# Nanobody mutations against a Sphingomonadales adhesin E-like protein

The target is the surface-adhesin protein E-like domain-containing protein from a Sphingomonadales bacterium.

Target sequence: MPLLLAISALISAPIAADPRWHRIAGDEYSVFYVEASTIRNEGGIRTAMTLTANAQPSDSGAYNIIVAVEYNCAAGSYRDMLFNYLDNDGNVLRKEEAQSGPAFRTPKPGSFNDLMMRFVCSGEGGTRVDEPLGDADSWFASH

Starting nanobody, numbered sequentially: QVQLQESGGGLVQPGGSLRLSCAASGTLSTIFVLGWYRQAPGKERELVASIFGDSATSYAESVEGRFTISRDNVKNTLYLQMNSLKPEDTAMYYCRDQGENSWGQGTQVTVSS

Computed backbone of the complex, before any changes:
């Protein structure tokens, strides 16, 4: 429930009633998710809502960040647009726009950025999960 | 592919300051953690400061109040300002871009009385 509210605060489009979270990748410090029902394709650009869950909070108590990301799937590049910083329960602590007017960036093949893009653009990879914050807790306990 | 290169290490007296730089050959990741790590002889590598998004920072307890991480997206550079240095801060310092799975080569910081 809190994650749907956090996503709604970032976008004006309707959110699907049945969210489709997928874990894409992770390590001992962070794990990364895409909400597949938020993927929109407009003019060759796909937008998606992503979530990064961190093992440790920031100094302000943020464990998680939801990011609206634009993917240029034809060019193989991405850019981050908007950020919601969340506590460990999924409540929004702070919102932020990218400060530098974002340029698209080409990720290194095989990197976490690349794996996220391959999922959004081609449906490659990812593991369906019920709820990403709980999934992240289990991930860190066993990784 | 992003390459990282640290600079700014050196020998400094206790109480001194150093500023480490991590120059990237391309755009640094935004949605993943950027971090400074250190490894002293005989110890495990530890995360000492991190930043994700534009401004969500975190610090190890041993350096809080003394170290400041920042990024410059125009220069594609990550910084670590280290103040009030102690002998315990002696280590090889590494930067990492988690999203690109990239590490620098390291820069030595030695705090010696």
């Amino acid at each position: 429930m809190p994650l749907l509210l956090a996503i709604s605060a970032l976008i004006s489009a309707p959110i699907a009633a049945d969210p489709r979270w997928h874990r894409i990748a992770g390590d001992e410090y962070s794990v990364f998710y895409v909400e597949a029902s938020t993927i929109r394709n407009e003019g060759g650009i796909r937008t998606a809502m992503t979530l990064t869950a961190n093992a440790q909070p920031s100094d302000s108590g943020a464990y998680n960040i939801i990011v609206a990301v634009e993917y240029n799937c034809a060019a193989g590049s991405y850019r981050d647009m908007l950020f919601n910083y969340l506590d460990n329960d999924g409540n929004v602590l702070r919102k932020e726009e990218a400060q530098s007017g974002p340029a698209f960036r080409t990720p290194k093949p095989g990197s976490f950025n690349d794996l996220m893009m391959r999922f959004v653009c081609s449906g490659e990879g990812g593991t369906r999960v019920d709820e990403p914050l709980g999934d992240a807790d289990s991930w860190f306990a066993s990784h | 592919q992003v390459q990282l290169q640290e600079s700014g290490g050196g020998l400094v007296q206790p109480g001194g300051s150093l500023r480490l730089s991590c120059a990237a050959s391309g755009t640094l990741s935004t949605i993943f953690v950027l971090g400074w790590y250190r490894q002293a002889p005989g110890k495990e590598r530890e995360l000492v400061a991190s930043i994700f998004g534009d401004s969500a920072t975190s610090y190890a307890e041993s350096v809080e109040g003394r170290f400041t991480i920042s990024r410059d997206n125009v220069k594609n550079t990550l910084y670590l300002q280290m103040n009030s240095l102690k002998p315990e801060d002696t280590a090889m310092y590494y930067c990492r871009d988690q999203g690109e799975n990239s590490w620098g080569q390291g820069t030595q910081v030695t705090v010696s009385s």

All structures and binding outcomes here were predicted by computation rather than measured.

## S102Y

Predicted affinity increased with S102Y in CDR3. Both serine and tyrosine only grazed target Lys108, so the local contact did not explain the gain. The pose shifted, bringing binder Phe32 against target Phe83 and Tyr85, while binder Ser29 lost its hydrogen bond to target Asn113. This became the working design.

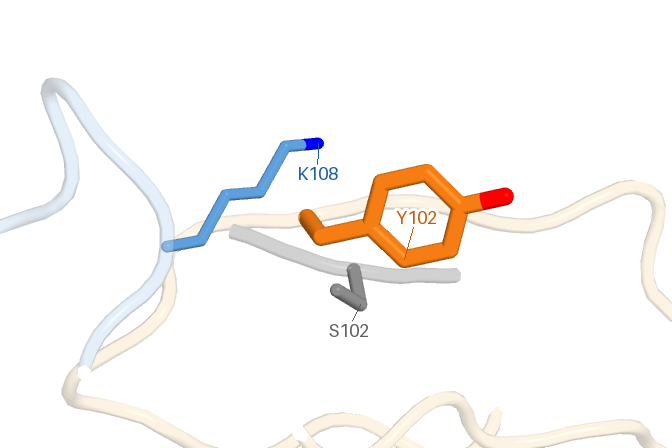
S102Y beside target Lys108, with the old side chain in gray, the new one in orange and target residues in blue. Dashes in these pictures mark polar contacts in a single prediction; the discussion ignores those that don't recur across predictions.

## A56S

A56S in CDR2 was predicted to boost binding and was carried forward. Alanine had made only glancing contact with target Tyr85 and Arg94, whereas serine hydrogen-bonded to target Ser58. Nearby, binder Asp54 settled against Tyr85 and Arg94 and formed a backbone hydrogen bond to Tyr85. The added hydroxyl may have helped seat the loop.

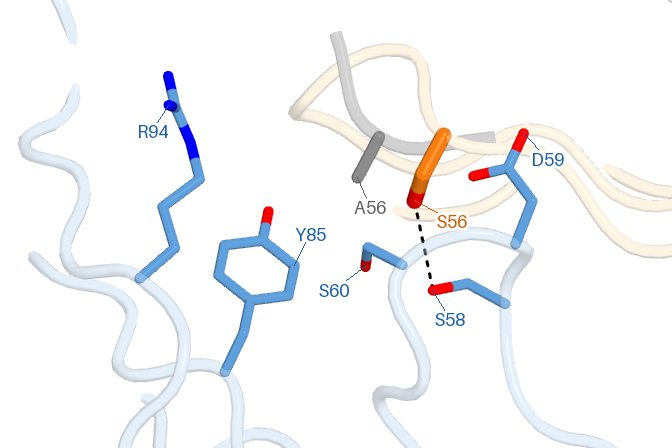
A56S with target Ser58, Asp59, Ser60, Tyr85 and Arg94.

## I31D/F32Y

The CDR1 pair I31D/F32Y left predicted affinity about the same and was not kept. Binder residue 31 was marginal to the interface as either isoleucine or aspartate. Binder Phe32 had rested against target Ile65, Phe83 and Tyr85, while tyrosine met target Phe32 instead, possibly trading one nonpolar contact for another.

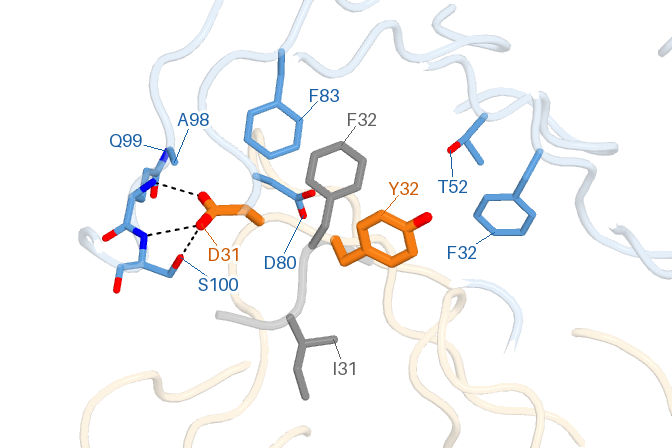
I31D/F32Y with target Phe32, Thr52, Asp80 and Phe83.

## E100Y

By the model, E100Y in CDR3 made the nanobody far less likely to bind, and it was dropped. The glutamate had only brushed target Lys108, Ser111 and Phe112, and the tyrosine design could not be placed reliably. Those light contacts did not explain so large a loss, though a bulky ring may fit poorly here.

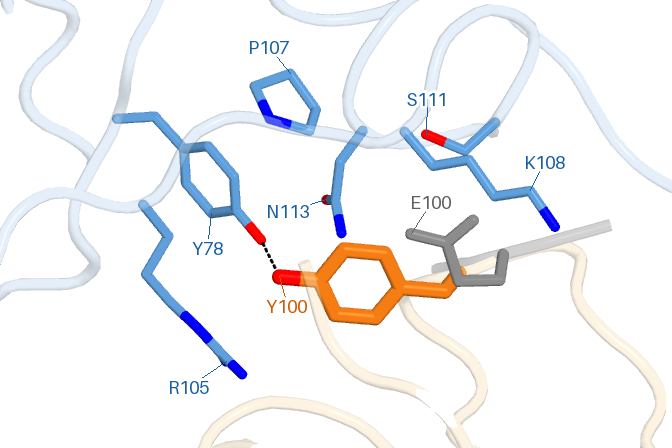
E100Y with target Arg105, Pro107, Lys108, Ser111 and Asn113.

## R96Y

Predicted affinity was much lower with R96Y in CDR3, so the arginine stayed. It had formed a salt bridge with target Asp27, while the uncharged tyrosine found no lasting partner. The pose shifted and contacts with target Ile65, Arg105 and Lys108 were lost, suggesting that the charge pair helped hold the nanobody in position.

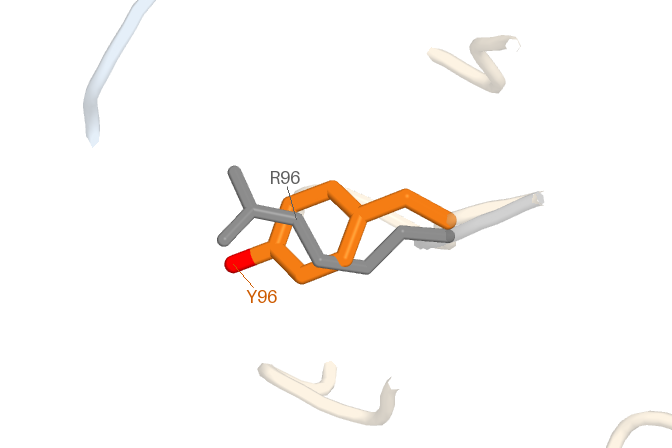
R96Y, with the old binder laid onto the new pose and no target residue close enough to draw.

## G99P

G99P in CDR3 was predicted to diminish binding sharply and was discarded. Proline retained glycine's backbone hydrogen bonding with target Phe112 and Asn113 and added contact with target Phe32. Elsewhere, however, binder Thr30 left target Arg105, and binder Phe32 and Asp54 lost interactions with target Tyr85. The rigid proline ring may have disturbed how the loops sat together.

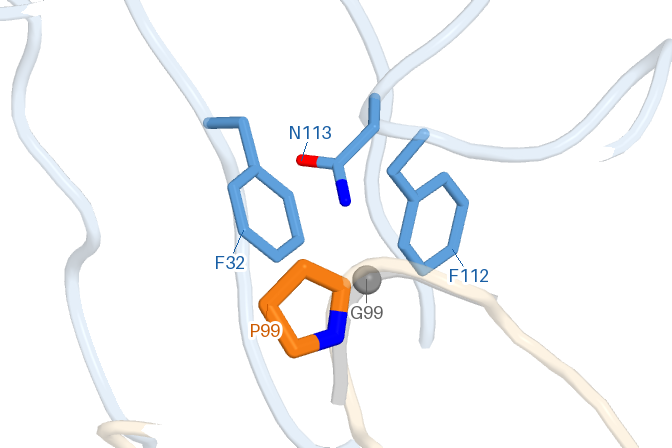
G99P with target Phe32, Phe112 and Asn113.

## S56F

With S56F in CDR2, the nanobody was about as likely to bind as the working design, by the model. The hydrogen bond to target Ser58 disappeared, as did binder Asp54's contacts with target Tyr85 and Arg94. The new ring itself lay against those two residues and target Ser60, which probably compensated. Serine was retained.

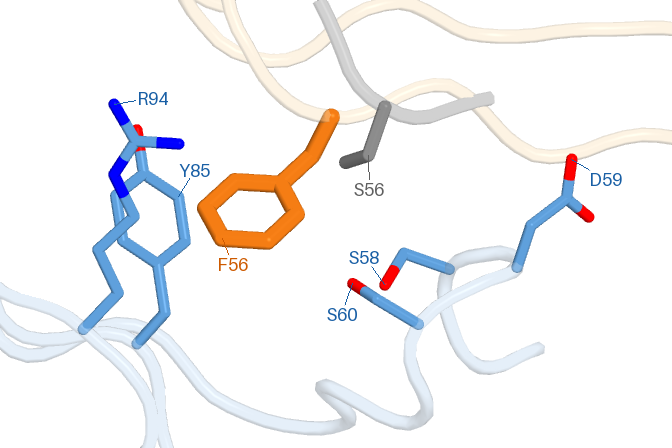
S56F with target Ser58, Asp59, Ser60, Tyr85 and Arg94.

## Y102N

Y102N in CDR3 made little difference to predicted affinity and was not adopted. In the working design the tyrosine now leaned on target Lys108, which asparagine scarcely reached. The ring's contact therefore seemed dispensable, and was unlikely to be the whole reason for the earlier gain over serine.

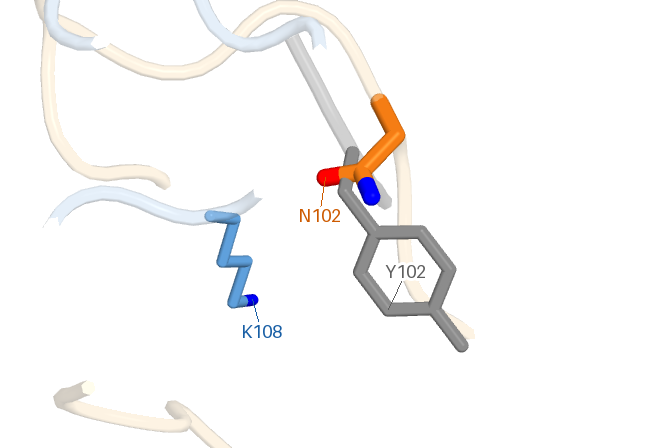
Y102N beside target Lys108.

## F32L/V33I

Predicted affinity was higher with F32L/V33I in CDR1, and this became the working design. Leucine kept the phenylalanine's contacts with target Ile65 and Phe83 but gave up Tyr85, which binder Phe52 picked up. Isoleucine reached Ile65, where the shorter valine had made no consistent target contact. Binder Gln98 also gained a hydrogen bond to target Ser30. The two aliphatic side chains may have fitted this hydrophobic patch better, but neither was tested alone.

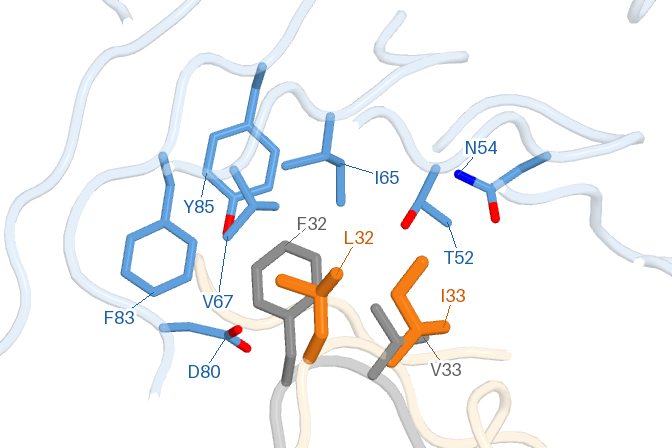
F32L/V33I with target Ile65, Val67, Phe83 and Tyr85.

## S56A

Predicted affinity decreased steeply when S56A restored the original CDR2 alanine, so serine stayed. The hydrogen bond to target Ser58 was lost, binder Asp54 came away from target Tyr85 and Arg94, and binder Glu64 approached the like-charged target Asp59. Alanine offered neither serine's hydroxyl nor phenylalanine's broad surface, which may explain why it was the least favored of the three.

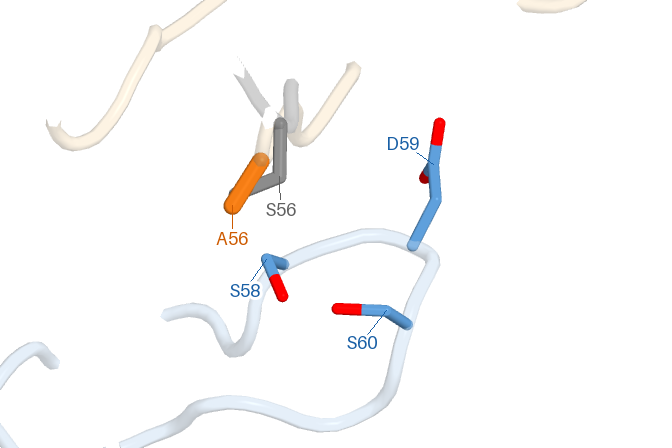
S56A with target Ser58, Asp59 and Ser60.

## D97Y/G99Q

The CDR3 pair D97Y/G99Q left the nanobody much less likely to bind, by the model, and was set aside. Binder Asp97 had formed a salt bridge with target Arg105, and binder Gly99 had made backbone hydrogen bonds with target Phe112 and Asn113. No dependable pose emerged for the mutant. Lost charge, crowding at the glycine position or both could have been responsible.

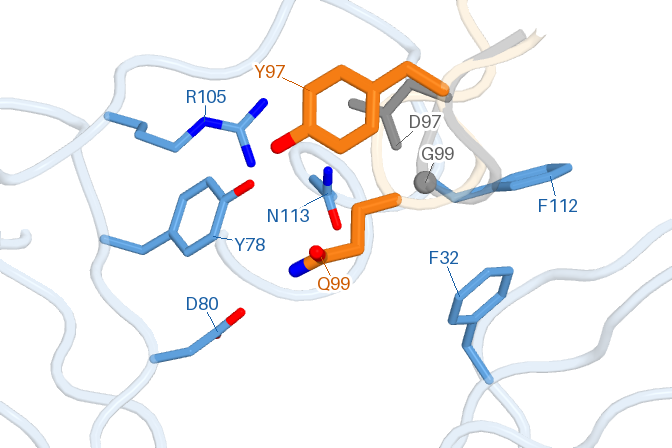
D97Y/G99Q laid onto the earlier design's pose, with target Phe32, Arg105, Phe112 and Asn113.

## F52S/Q98Y

F52S/Q98Y, spanning CDR2 and CDR3, was predicted to diminish binding greatly and was not kept. Binder Phe52 had covered target Asn54, Ser58, Ile65 and Tyr85, whereas the small serine only skimmed Tyr85. Tyrosine at binder position 98 lay against target Phe32 and Thr52 but lacked glutamine's hydrogen bonds to target Ser30 and Asn54. Either loss could have mattered.

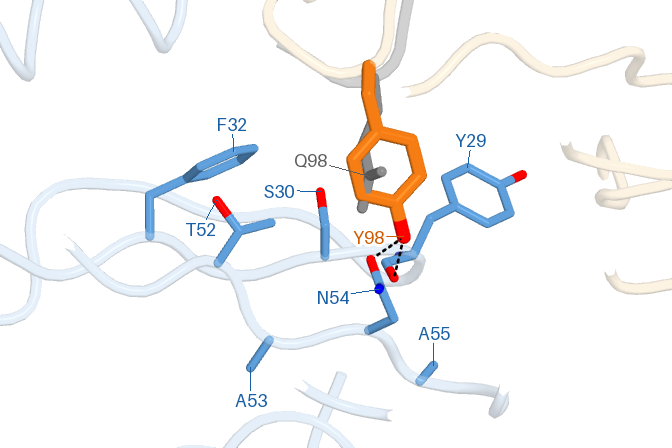
Q98Y with target Tyr29, Ser30, Phe32, Thr52 and Asn54.

## R96M/Q98N

With R96M/Q98N in CDR3, predicted affinity was far lower, and the working design was unchanged. Methionine could not replace the salt bridge to target Asp27 and made no stable contact. The nanobody took a different pose, with asparagine bonding to the backbone of target Gly123 instead of glutamine's partners, target Ser30 and Asn54. This echoed R96Y, although the shorter amide may also have contributed.

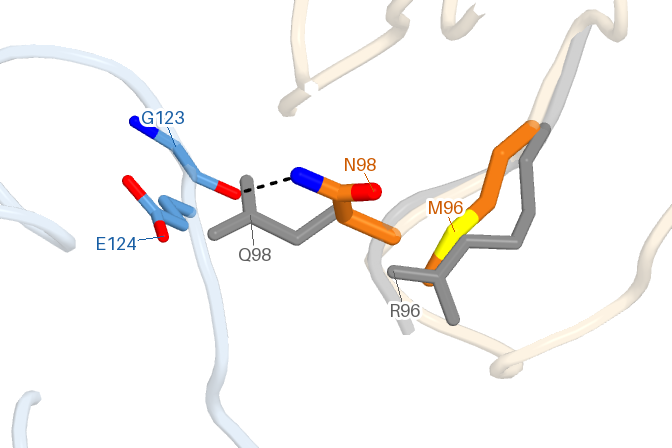
R96M/Q98N with target Gly123 and Glu124, the old binder laid onto the new pose.

## F52M/E100W

A large decrease in predicted affinity followed F52M/E100W in CDR2 and CDR3, and the pair was dropped. Methionine preserved the phenylalanine's contacts with target Ser58 and Tyr85 but not Asn54 or Ile65. Binder Glu100 had by now been hydrogen-bonding to target Ser111 and Asn113, whereas tryptophan just grazed target Phe112. Binder Gln98 also lost its bond to target Ser30.

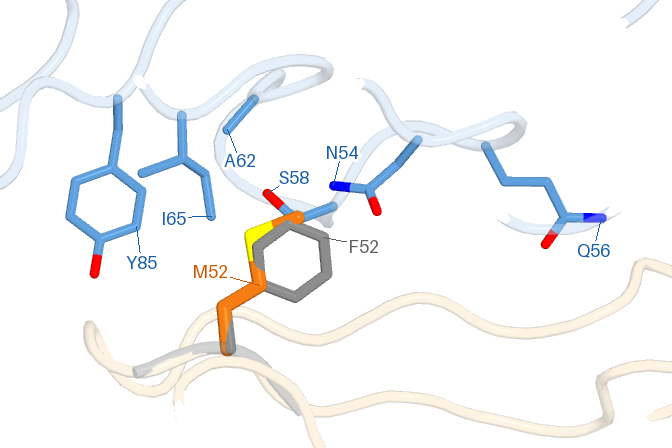
F52M with target Asn54, Ser58, Ile65 and Tyr85.

## E100W

E100W alone in CDR3 lowered predicted affinity, though less severely than the pair, and was not kept. The hydrogen bonds to target Ser111 and Asn113 again gave way to faint contact, and binder Gln98 again lost its bond to target Ser30. Together with E100Y, this suggested that the site suited glutamate better than a large aromatic. The milder outcome also implied that F52M had carried a cost of its own.

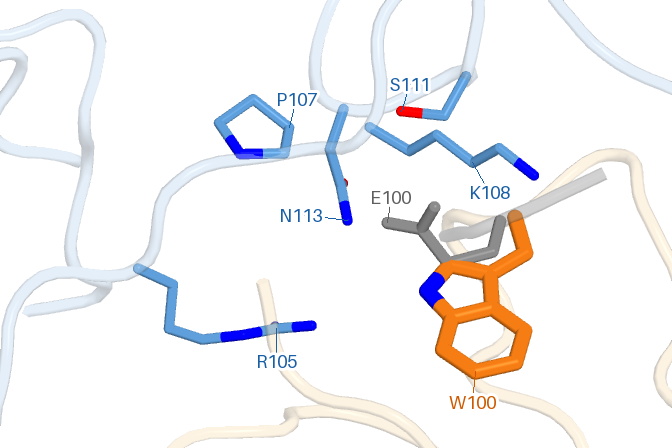
E100W with target Arg105, Pro107, Lys108, Ser111 and Asn113.

## Final design

The best design was F32L/V33I/A56S/S102Y. Its predicted affinity was far higher than that of the starting nanobody, and its interface was modelled with confidence.

Final sequence: QVQLQESGGGLVQPGGSLRLSCAASGTLSTILILGWYRQAPGKERELVASIFGDSSTSYAESVEGRFTISRDNVKNTLYLQMNSLKPEDTAMYYCRDQGENYWGQGTQVTVSS

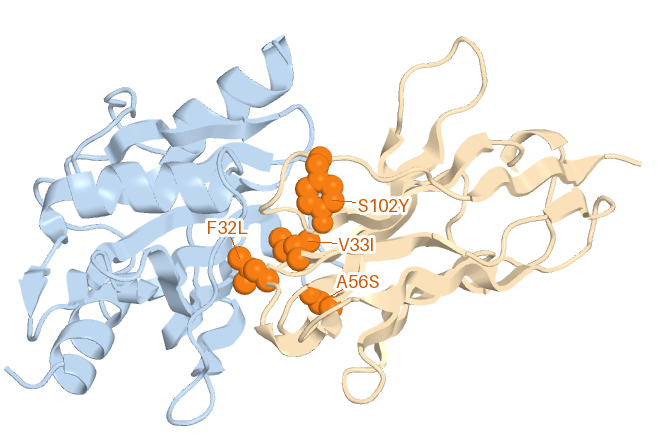
The final complex, with the target in pale blue, the binder in pale orange and side chains that differ from the start as orange spheres.

## What the target wants from a binder

The predictions favored hydrophobic cover over target Ile65, Phe83 and Tyr85, supplied by binder Leu32, Ile33 and the aromatic Phe52. Beside this patch, binder position 56 did well with a serine bonding to target Ser58, or comparably with phenylalanine.

In CDR3, they favored a positive Arg96 opposite target Asp27, a flexible Gly99 against the backbone of target Phe112 and Asn113, and a polar Glu100 reaching target Ser111 and Asn113. Binder Asp97, paired with target Arg105, and Gln98, bonded to target Ser30 and Asn54, also appeared worth keeping, although they were only mutated in pairs. Position 102 accepted tyrosine or asparagine. Framework Tyr37, Leu47 and Trp103 met target Tyr29 but went untested.

The predictions disfavored uncharged replacements for binder Arg96, proline at 99, bulky aromatics at 100, alanine at 56 and, on evidence from paired mutations, giving up the ring at 52.